The starting design was a 91-residue minibinder that laid two helices against a largely helical target, a spore coat protein.

The target sequence was: MAKKKYAPHEVLEVHEVLTVKTASAAKSSMMQGLVADKELRKLLEEDVKASQKAIDELKGILEEADKEAI

The starting binder sequence was: SSIRLTIRLFPGAVEQLVDLFRKLIKYVKKSSDPEDKIIIELLKQEAQNDIIKIYDILLRRSGFTPEELEEIDKQFEKFKEAYEALRKALD

Predicted structure:
């Protein structure tokens, strides 16, 4: 059986950071909706996309950790 | 493996915000719209709050090496420099 890649506290840290980044992406998306200027809105859109990529990476780590637990 | 995960999470978060702040500074220098400045001020404050939260989450992990502490300090300084530059641009 392969050795676990992530310690339990690391999995918890990923969950907590995922919560922070998910809330941040939602706030940026809401602020994007308040902006009429197309240039500023595009900057926020790019930031939301970067946050979504980071969120996906964190979710991938959690999925990997779940497979190791089973 | 746990050291690499910890090291990547904080620098990645800082790098994303520094990049955003640099773009916002260029935007603010071209625009003086008061409503846009209010939104950018809120983004600046929320970014600082997010960085502090992530920093606290990661620091609960005991046993940072001197190299990890040095990297964390360097990243926090990068964020502070970008934050100050954006704050000045909004003035």
């Amino acid at each position: 059986m392969a050795k676990k890649k992530y310690a339990p506290h690391e999995v918890l840290e990923v969950h907590e950071v995922l919560t922070v980044k998910t809330a941040s992406a939602a706030k940026s998306s809401m602020m994007q909706g308040l902006v009429a200027d197309k240039e500023l809105r595009k900057l926020l859109e790019e930031d939301v996309k970067a946050s979504q990529k980071a969120i996906d990476e964190l979710k991938g780590i959690l999925e990997e950790a779940d497979k190791e637990a089973i | 493996s746990s050291i690499r995960l910890t090291i990547r999470l904080f620098p990645g978060a800082v790098e994303q915000l520094v990049d955003l702040f640099r773009k916002l500074i260029k935007y603010v220098k071209k625009s003086s719209d008061p409503e846009d400045k209010i939104i950018i001020e809120l983004l600046k404050q929320e970014a600082q709050n997010d960085i502090i939260k992530i920093y606290d989450i990661l620091l609960r992990r005991s046993g940072f090496t001197p190299e990890e502490l040095e990297e964390i300090d360097k990243q926090f300084e990068k964020f502070k420099e970008a934050y100050e530059a954006l704050r000045k641009a909004l003035d």

All structures and binding outcomes described here came from computation rather than measurement.

Along the binder's first helix, L5 rested against target Y6, V14 and I61, L9 met target L58, and Q16 hydrogen-bonded to target D47 and S51. Further on, binder Y27 lay against target D37, E39 and L40. The second helix ran back along the target, placing binder L43 against target M31 and L44, binder E46 and D50 beside target K27 and S24 respectively, and binder I57 across target E13, E16 and V17. Each variant was made by substitution in the best binder so far, termed the incumbent, which was initially the starting design.

Q16Y/L24F was predicted to make the binder far looser than the incumbent. Binder Q16 had hydrogen-bonded to target D47 and S51, while binder L24 had only grazed target L40 and L43. The variant could not be placed reliably, so its contacts were unknown. Loss of the glutamine's bonds or crowding by either new ring might have been responsible.

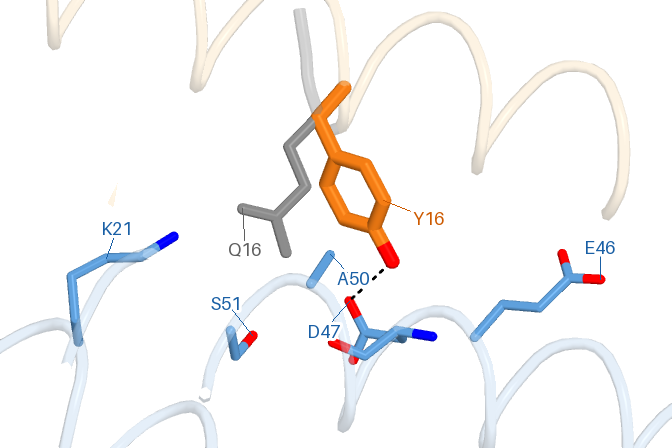
Q16Y is shown near target D47, A50 and S51, with the old side chain gray, the new one orange and target residues blue. Only one of the repeated predictions is pictured each time, with dashes for its possible hydrogen bonds; the discussion ignores those that don't recur across predictions.

With K23V/L43I in place, the modelled binder engaged the target less well than the incumbent did. Valine at binder position 23 still touched target L43 but could not keep the lysine's salt bridge to target E46. Isoleucine at binder position 43 retained target L44 and lost target M31. Either loss could have contributed.

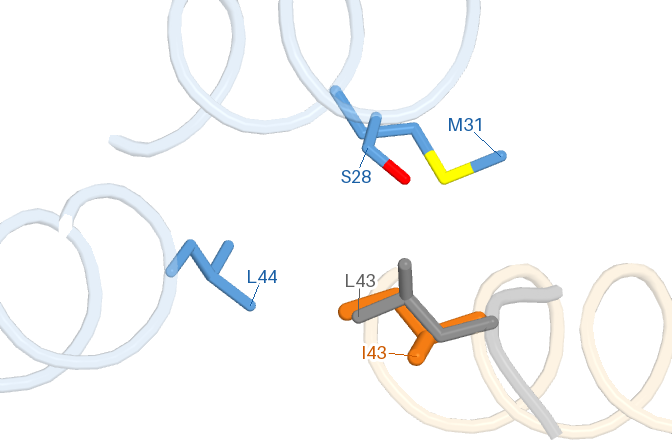
Binder L43I is shown with target S28, M31 and L44.

The L20F variant was computed to be about as effective a binder as the incumbent. Leucine had touched target D47, and the larger ring additionally reached target L43 and L44. This extra nonpolar contact brought no evident advantage, and the starting design was retained.

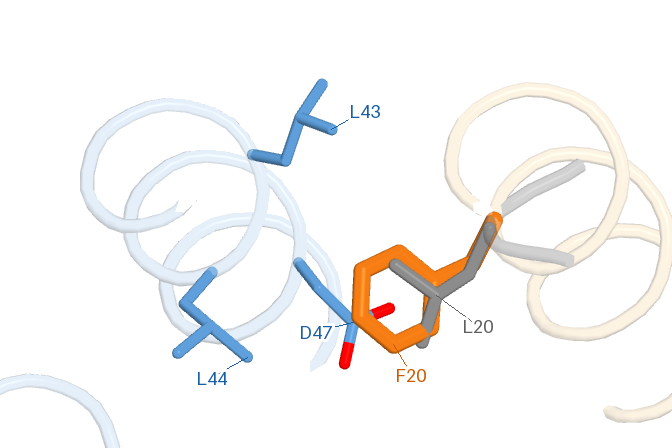
Binder L20F is shown with target L43, L44 and D47.

S2H/I57H loosened predicted binding relative to the incumbent. Binder S2 had hydrogen-bonded to target E10, whereas histidine there lay against target K5 instead. At binder position 57, histidine formed a hydrogen bond to target E16 but gave up the isoleucine's contacts with target E13 and V17. The new interactions apparently did not compensate for those lost.

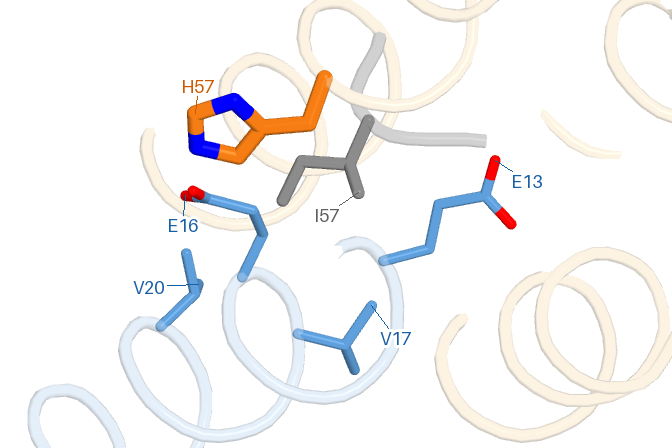
Binder I57H is shown with target E13, E16, V17 and V20.

With D50E in place, the target was predicted to be engaged better than by the incumbent. Aspartate had touched target V20 and hydrogen-bonded to target S24. Glutamate, longer by one methylene, lay against both and formed a salt bridge with target K21. Since the charge was unchanged, the added reach probably explained the gain. This variant became the incumbent.

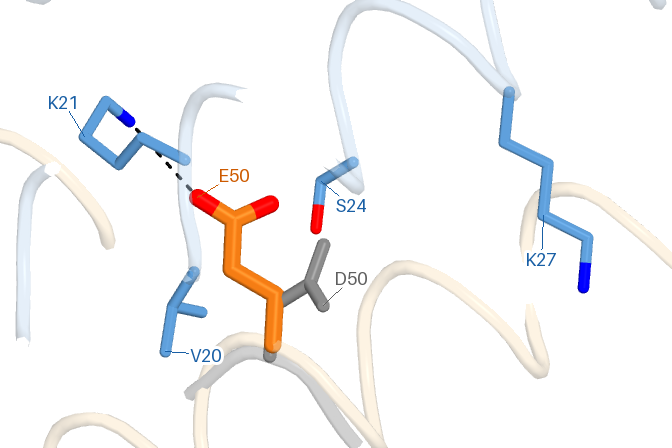
Binder D50E is shown with target V20, K21, S24 and K27.

The L24E/I57E variant was expected to be a far weaker binder than the incumbent, and no dependable bound arrangement emerged. Binder I57 had lain against target E13, E16 and V17, where a carboxylate would probably be repelled by the acidic side chains. Binder L24 had scarcely reached the target, but a charge there might have disturbed the binder's own fold.

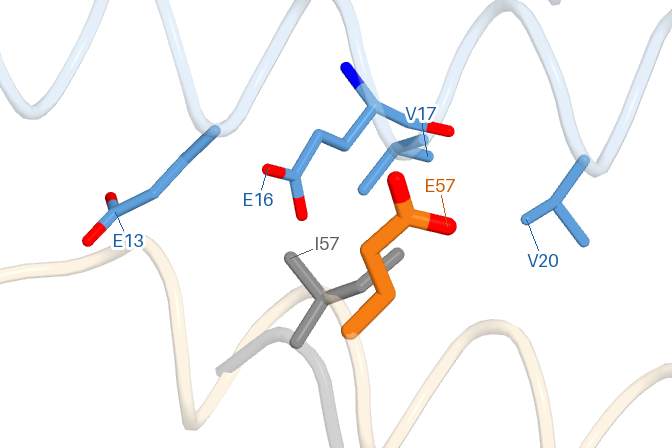
Binder I57E is shown with target E13, E16, V17 and V20, with the variant overlaid on the earlier design's pose.

S62P left the modelled binder neither tighter nor looser than the incumbent. Neither serine nor proline made a persistent target contact from this loop position, which was consistent with the unchanged outcome. The substitution was not kept.

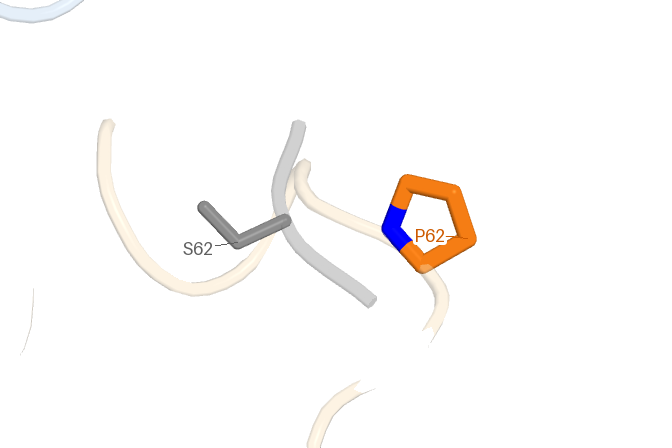
Binder S62P is shown with the old binder overlaid on the new pose and no target residue near enough to draw.

With Q16F/E46S in place, predicted engagement was far worse than for the incumbent. Phenylalanine stayed against target D47 and A50 but could not reproduce the glutamine's hydrogen bonds to target D47 and S51. The short serine at binder position 46 lost the glutamate's hydrogen bond to target S24 and its salt bridge to target K27. Polar anchoring thus diminished on both helices, and the two effects could not be separated.

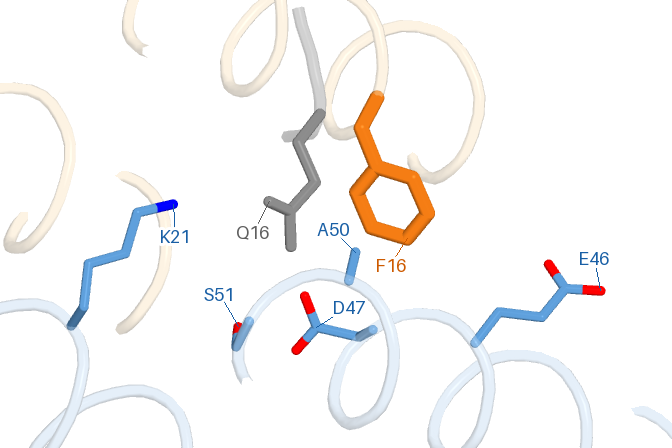
Binder Q16F is shown with target K21, D47, A50 and S51.

The I40Y/I57V variant was computed to bind far more weakly than the incumbent. Tyrosine kept the isoleucine's contact with target L40, but binder Y27 lost its hold on target D37 and binder D36 no longer met target L40, suggesting that the bulky ring displaced its neighbours. Valine at binder position 57 retained target E13 and E16 but fell short of target V17. Both sites offered plausible causes.

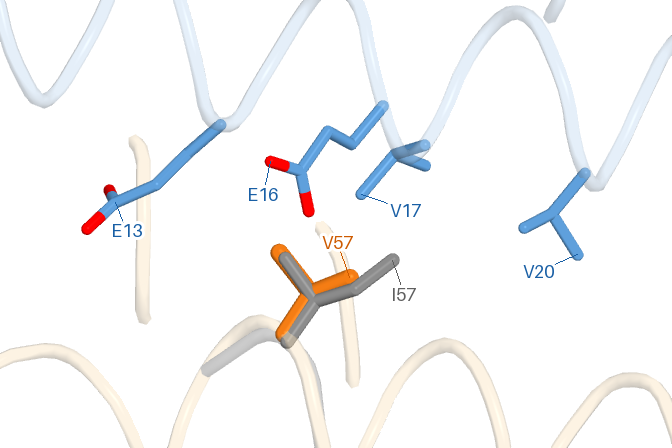
Binder I57V is shown with target E13, E16, V17 and V20.

L9W/Q16K was predicted to give a looser binder than the incumbent. Tryptophan preserved the leucine's contact with target L58 and extended to target V17, K21 and A54. Lysine, however, only brushed target A50 and K53, and the glutamine's hydrogen bonds disappeared. Their loss may have outweighed any benefit from the tryptophan, whose separate effect remained unknown.

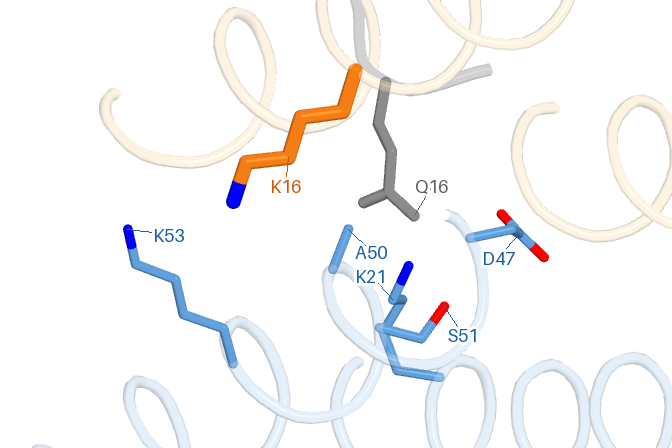
Binder Q16K is shown with target D47, A50, S51 and K53.

With K53I/I57T in place, the target was expected to be held less well than by the incumbent. Isoleucine at binder position 53 touched target V20, as lysine had. Threonine at binder position 57 kept target E13 and E16 but lost target V17, as histidine and valine had before it. The recurrence suggested that this nonpolar contact mattered, although each case involved a second substitution.

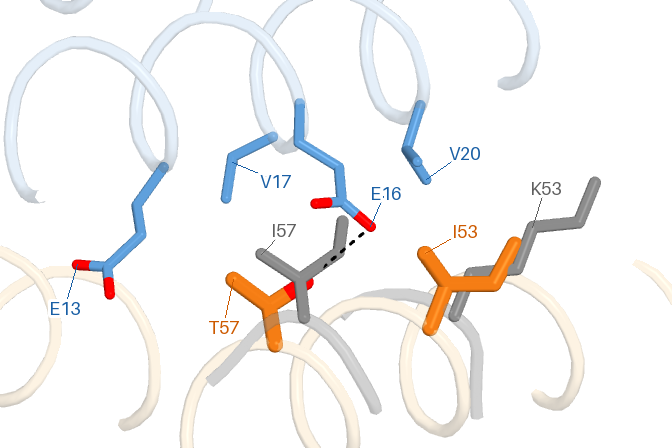
Binder K53I and I57T are shown with target E13, E16, V17 and V20.

The K23Y variant was a weaker predicted binder than the incumbent. Both side chains lay against target L43, and the lysine's earlier salt bridge to target E46 was already absent from this incumbent. The contacts therefore did not explain the decline.

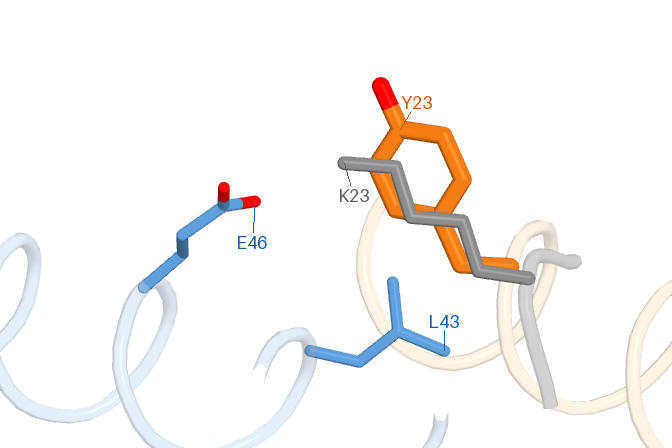
Binder K23Y is shown with target L43 and E46.

L20F/L43V tightened computed binding relative to the incumbent. Phenylalanine again added target L43 and L44 to the leucine's contact with target D47. Valine at binder position 43 kept target M31 and L44 while releasing target S28, and binder Y27 gained contact with target L43. Because L20F alone had been neutral in the starting design, the smaller valine may have helped, either directly or by accommodating the ring beside target L44, but it was not tested alone. Both substitutions were carried forward with D50E.

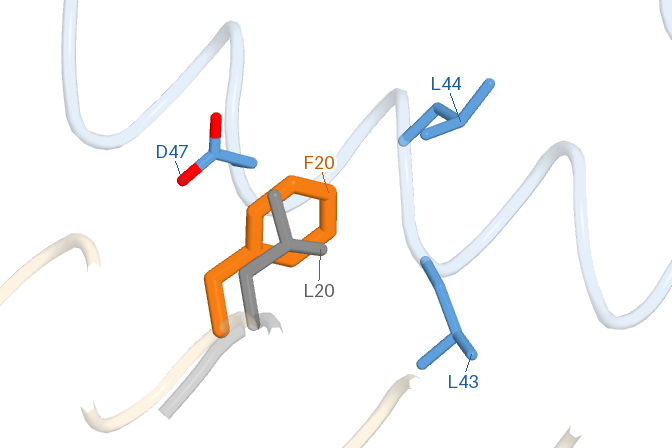
Binder L20F is shown beside target L43, L44 and D47.

With L17Y/E46N in place, the modelled binder engaged the target better than the incumbent did. Asparagine gave up the glutamate's salt bridge to target K27, but kept the hydrogen bond to target S24 and added bonds to that residue's backbone and to target S28. Binder E50 also gained a hydrogen bond to target S24. An amide can both donate and accept hydrogen bonds, which plausibly suited these serines. Binder position 17 remained marginal to the interface, although a contribution from tyrosine could not be excluded. The variant became the incumbent.

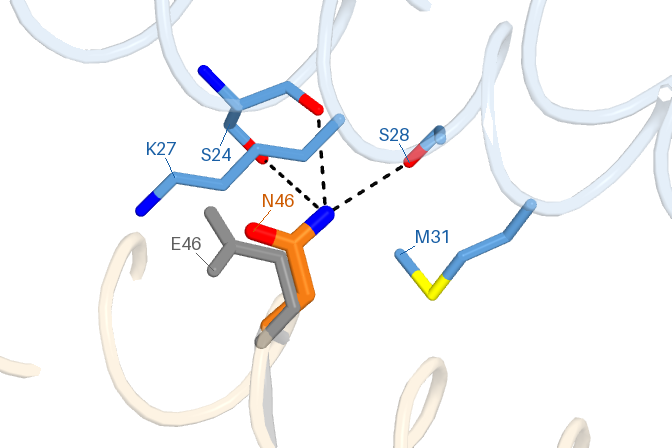
Binder E46N is shown with target S24, K27, S28 and M31.

The Y27F/K53Q variant was predicted to bind about as effectively as the incumbent and was not adopted. Phenylalanine lost the tyrosine's hydrogen bond to target D37 but still lay against target D37, E39, L40 and L43, suggesting that the ring mattered more than its hydroxyl. Glutamine at binder position 53 preserved the lysine's contact with target V20.

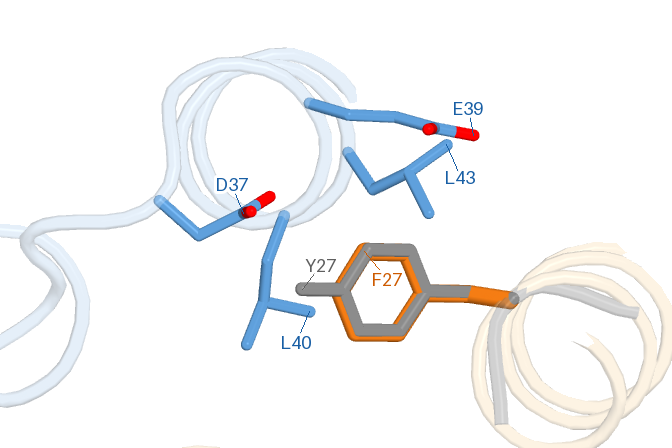
Binder Y27F is shown with target D37, E39, L40 and L43.

F20L/R61S made the computed interaction neither tighter nor looser, and the incumbent stood. Restoring leucine at binder position 20 removed the ring's contacts with target L43 and L44. Serine at binder position 61 exchanged the arginine's salt bridge to target E16 for a hydrogen bond to target E13. Either both changes were minor or their effects offset each other.

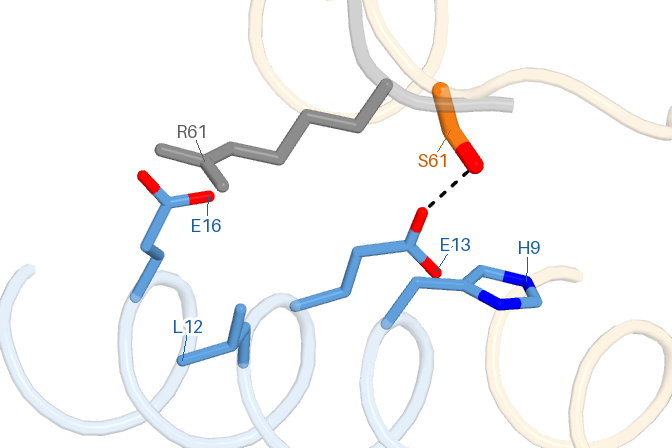
Binder R61S is shown with target H9, L12, E13 and E16.

With E15N in place, predicted engagement was much the same as for the incumbent, which was retained. Binder position 15 adjoined Q16 in the first helix, but neither side chain there maintained contact with the target, so its charge appeared unimportant.

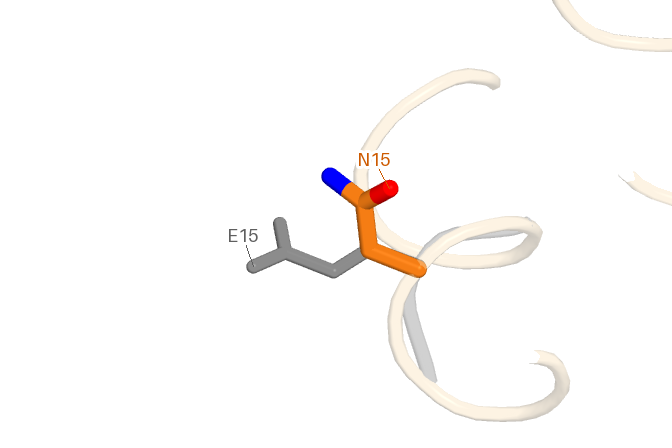
Binder E15N is shown with no target residue near enough to draw.

S62P, now introduced into the updated incumbent, gave a similarly effective binder in the model and was again not kept. The loop position had no lasting target contact before or after substitution. Elsewhere, binder L42 came against target M31 without evident benefit.

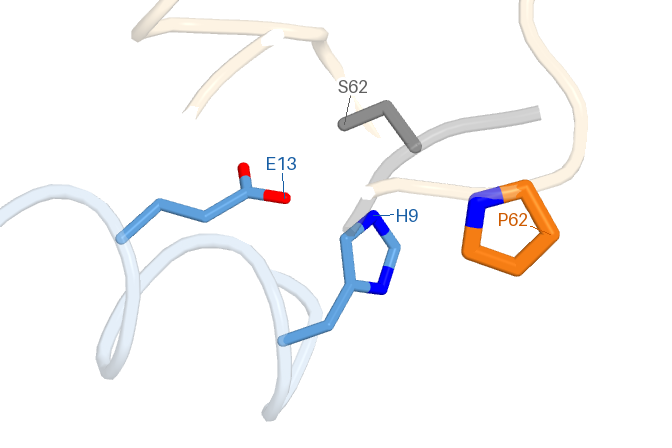
Binder S62P is shown with target H9 and E13.

R61S alone was expected to leave binding neither tighter nor looser than the incumbent's. Serine again hydrogen-bonded to target E13, while the arginine's salt bridge to target E16 was lost. That bridge thus seemed replaceable, and comparison with F20L/R61S implied that binder F20 also offered little over leucine. The incumbent was unchanged.

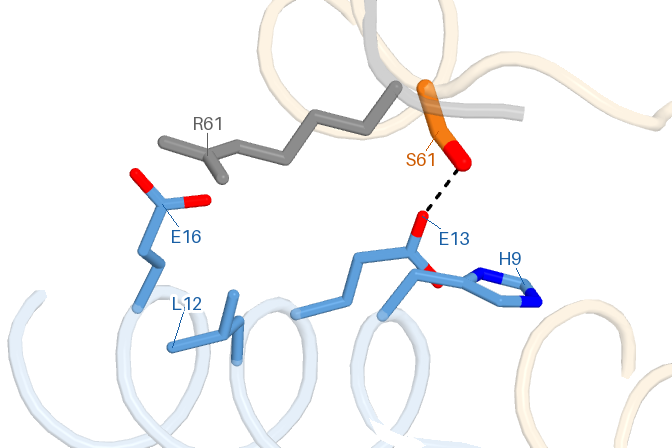
Binder R61S is shown beside target H9, L12, E13 and E16.

The best design overall carried L17Y/L20F/L43V/E46N/D50E. It was predicted to bind far better than the starting design, and its interface was modelled with confidence.

Its sequence was: SSIRLTIRLFPGAVEQYVDFFRKLIKYVKKSSDPEDKIIIELVKQNAQNEIIKIYDILLRRSGFTPEELEEIDKQFEKFKEAYEALRKALD

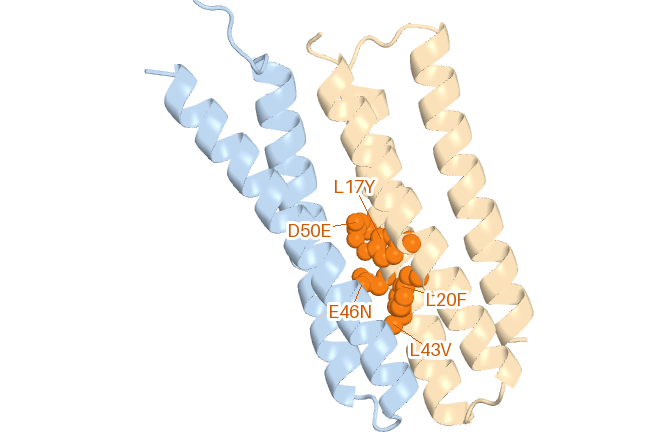
The whole final complex is shown with the target pale blue, the binder pale orange and side chains that differ from the start as orange spheres.

Taken together, the predictions favored a binder that met the polar patch of target K21, S24 and S28 with side chains of suitable reach. The clearest evidence was for glutamate at binder position 50, the only improvement obtained from a single substitution. Asparagine at binder position 46 and the compact valine at 43, beside target M31 and L44, were favored alongside tyrosine at 17 and phenylalanine at 20, respectively. The predictions also supported retaining binder Q16, whose amide bonded to target K21, D47 and S51, and binder I57, a nonpolar side chain long enough to reach target V17. Every variant that altered either fared worse, although all carried a second substitution.

Around these positions, the favored interface kept binder L5, L9, I39 and I40 against nonpolar target surfaces, lysine at binder position 23 and an aromatic ring at 27. Binder positions 15, 20, 61 and 62 tolerated the alternatives tried. The predictions argued against aromatic residues or lysine at binder position 16, smaller, polar or acidic residues at 57, and tyrosine at 23, and they gave reason for caution in replacing binder L24, enlarging I40 or shortening position 46 to serine.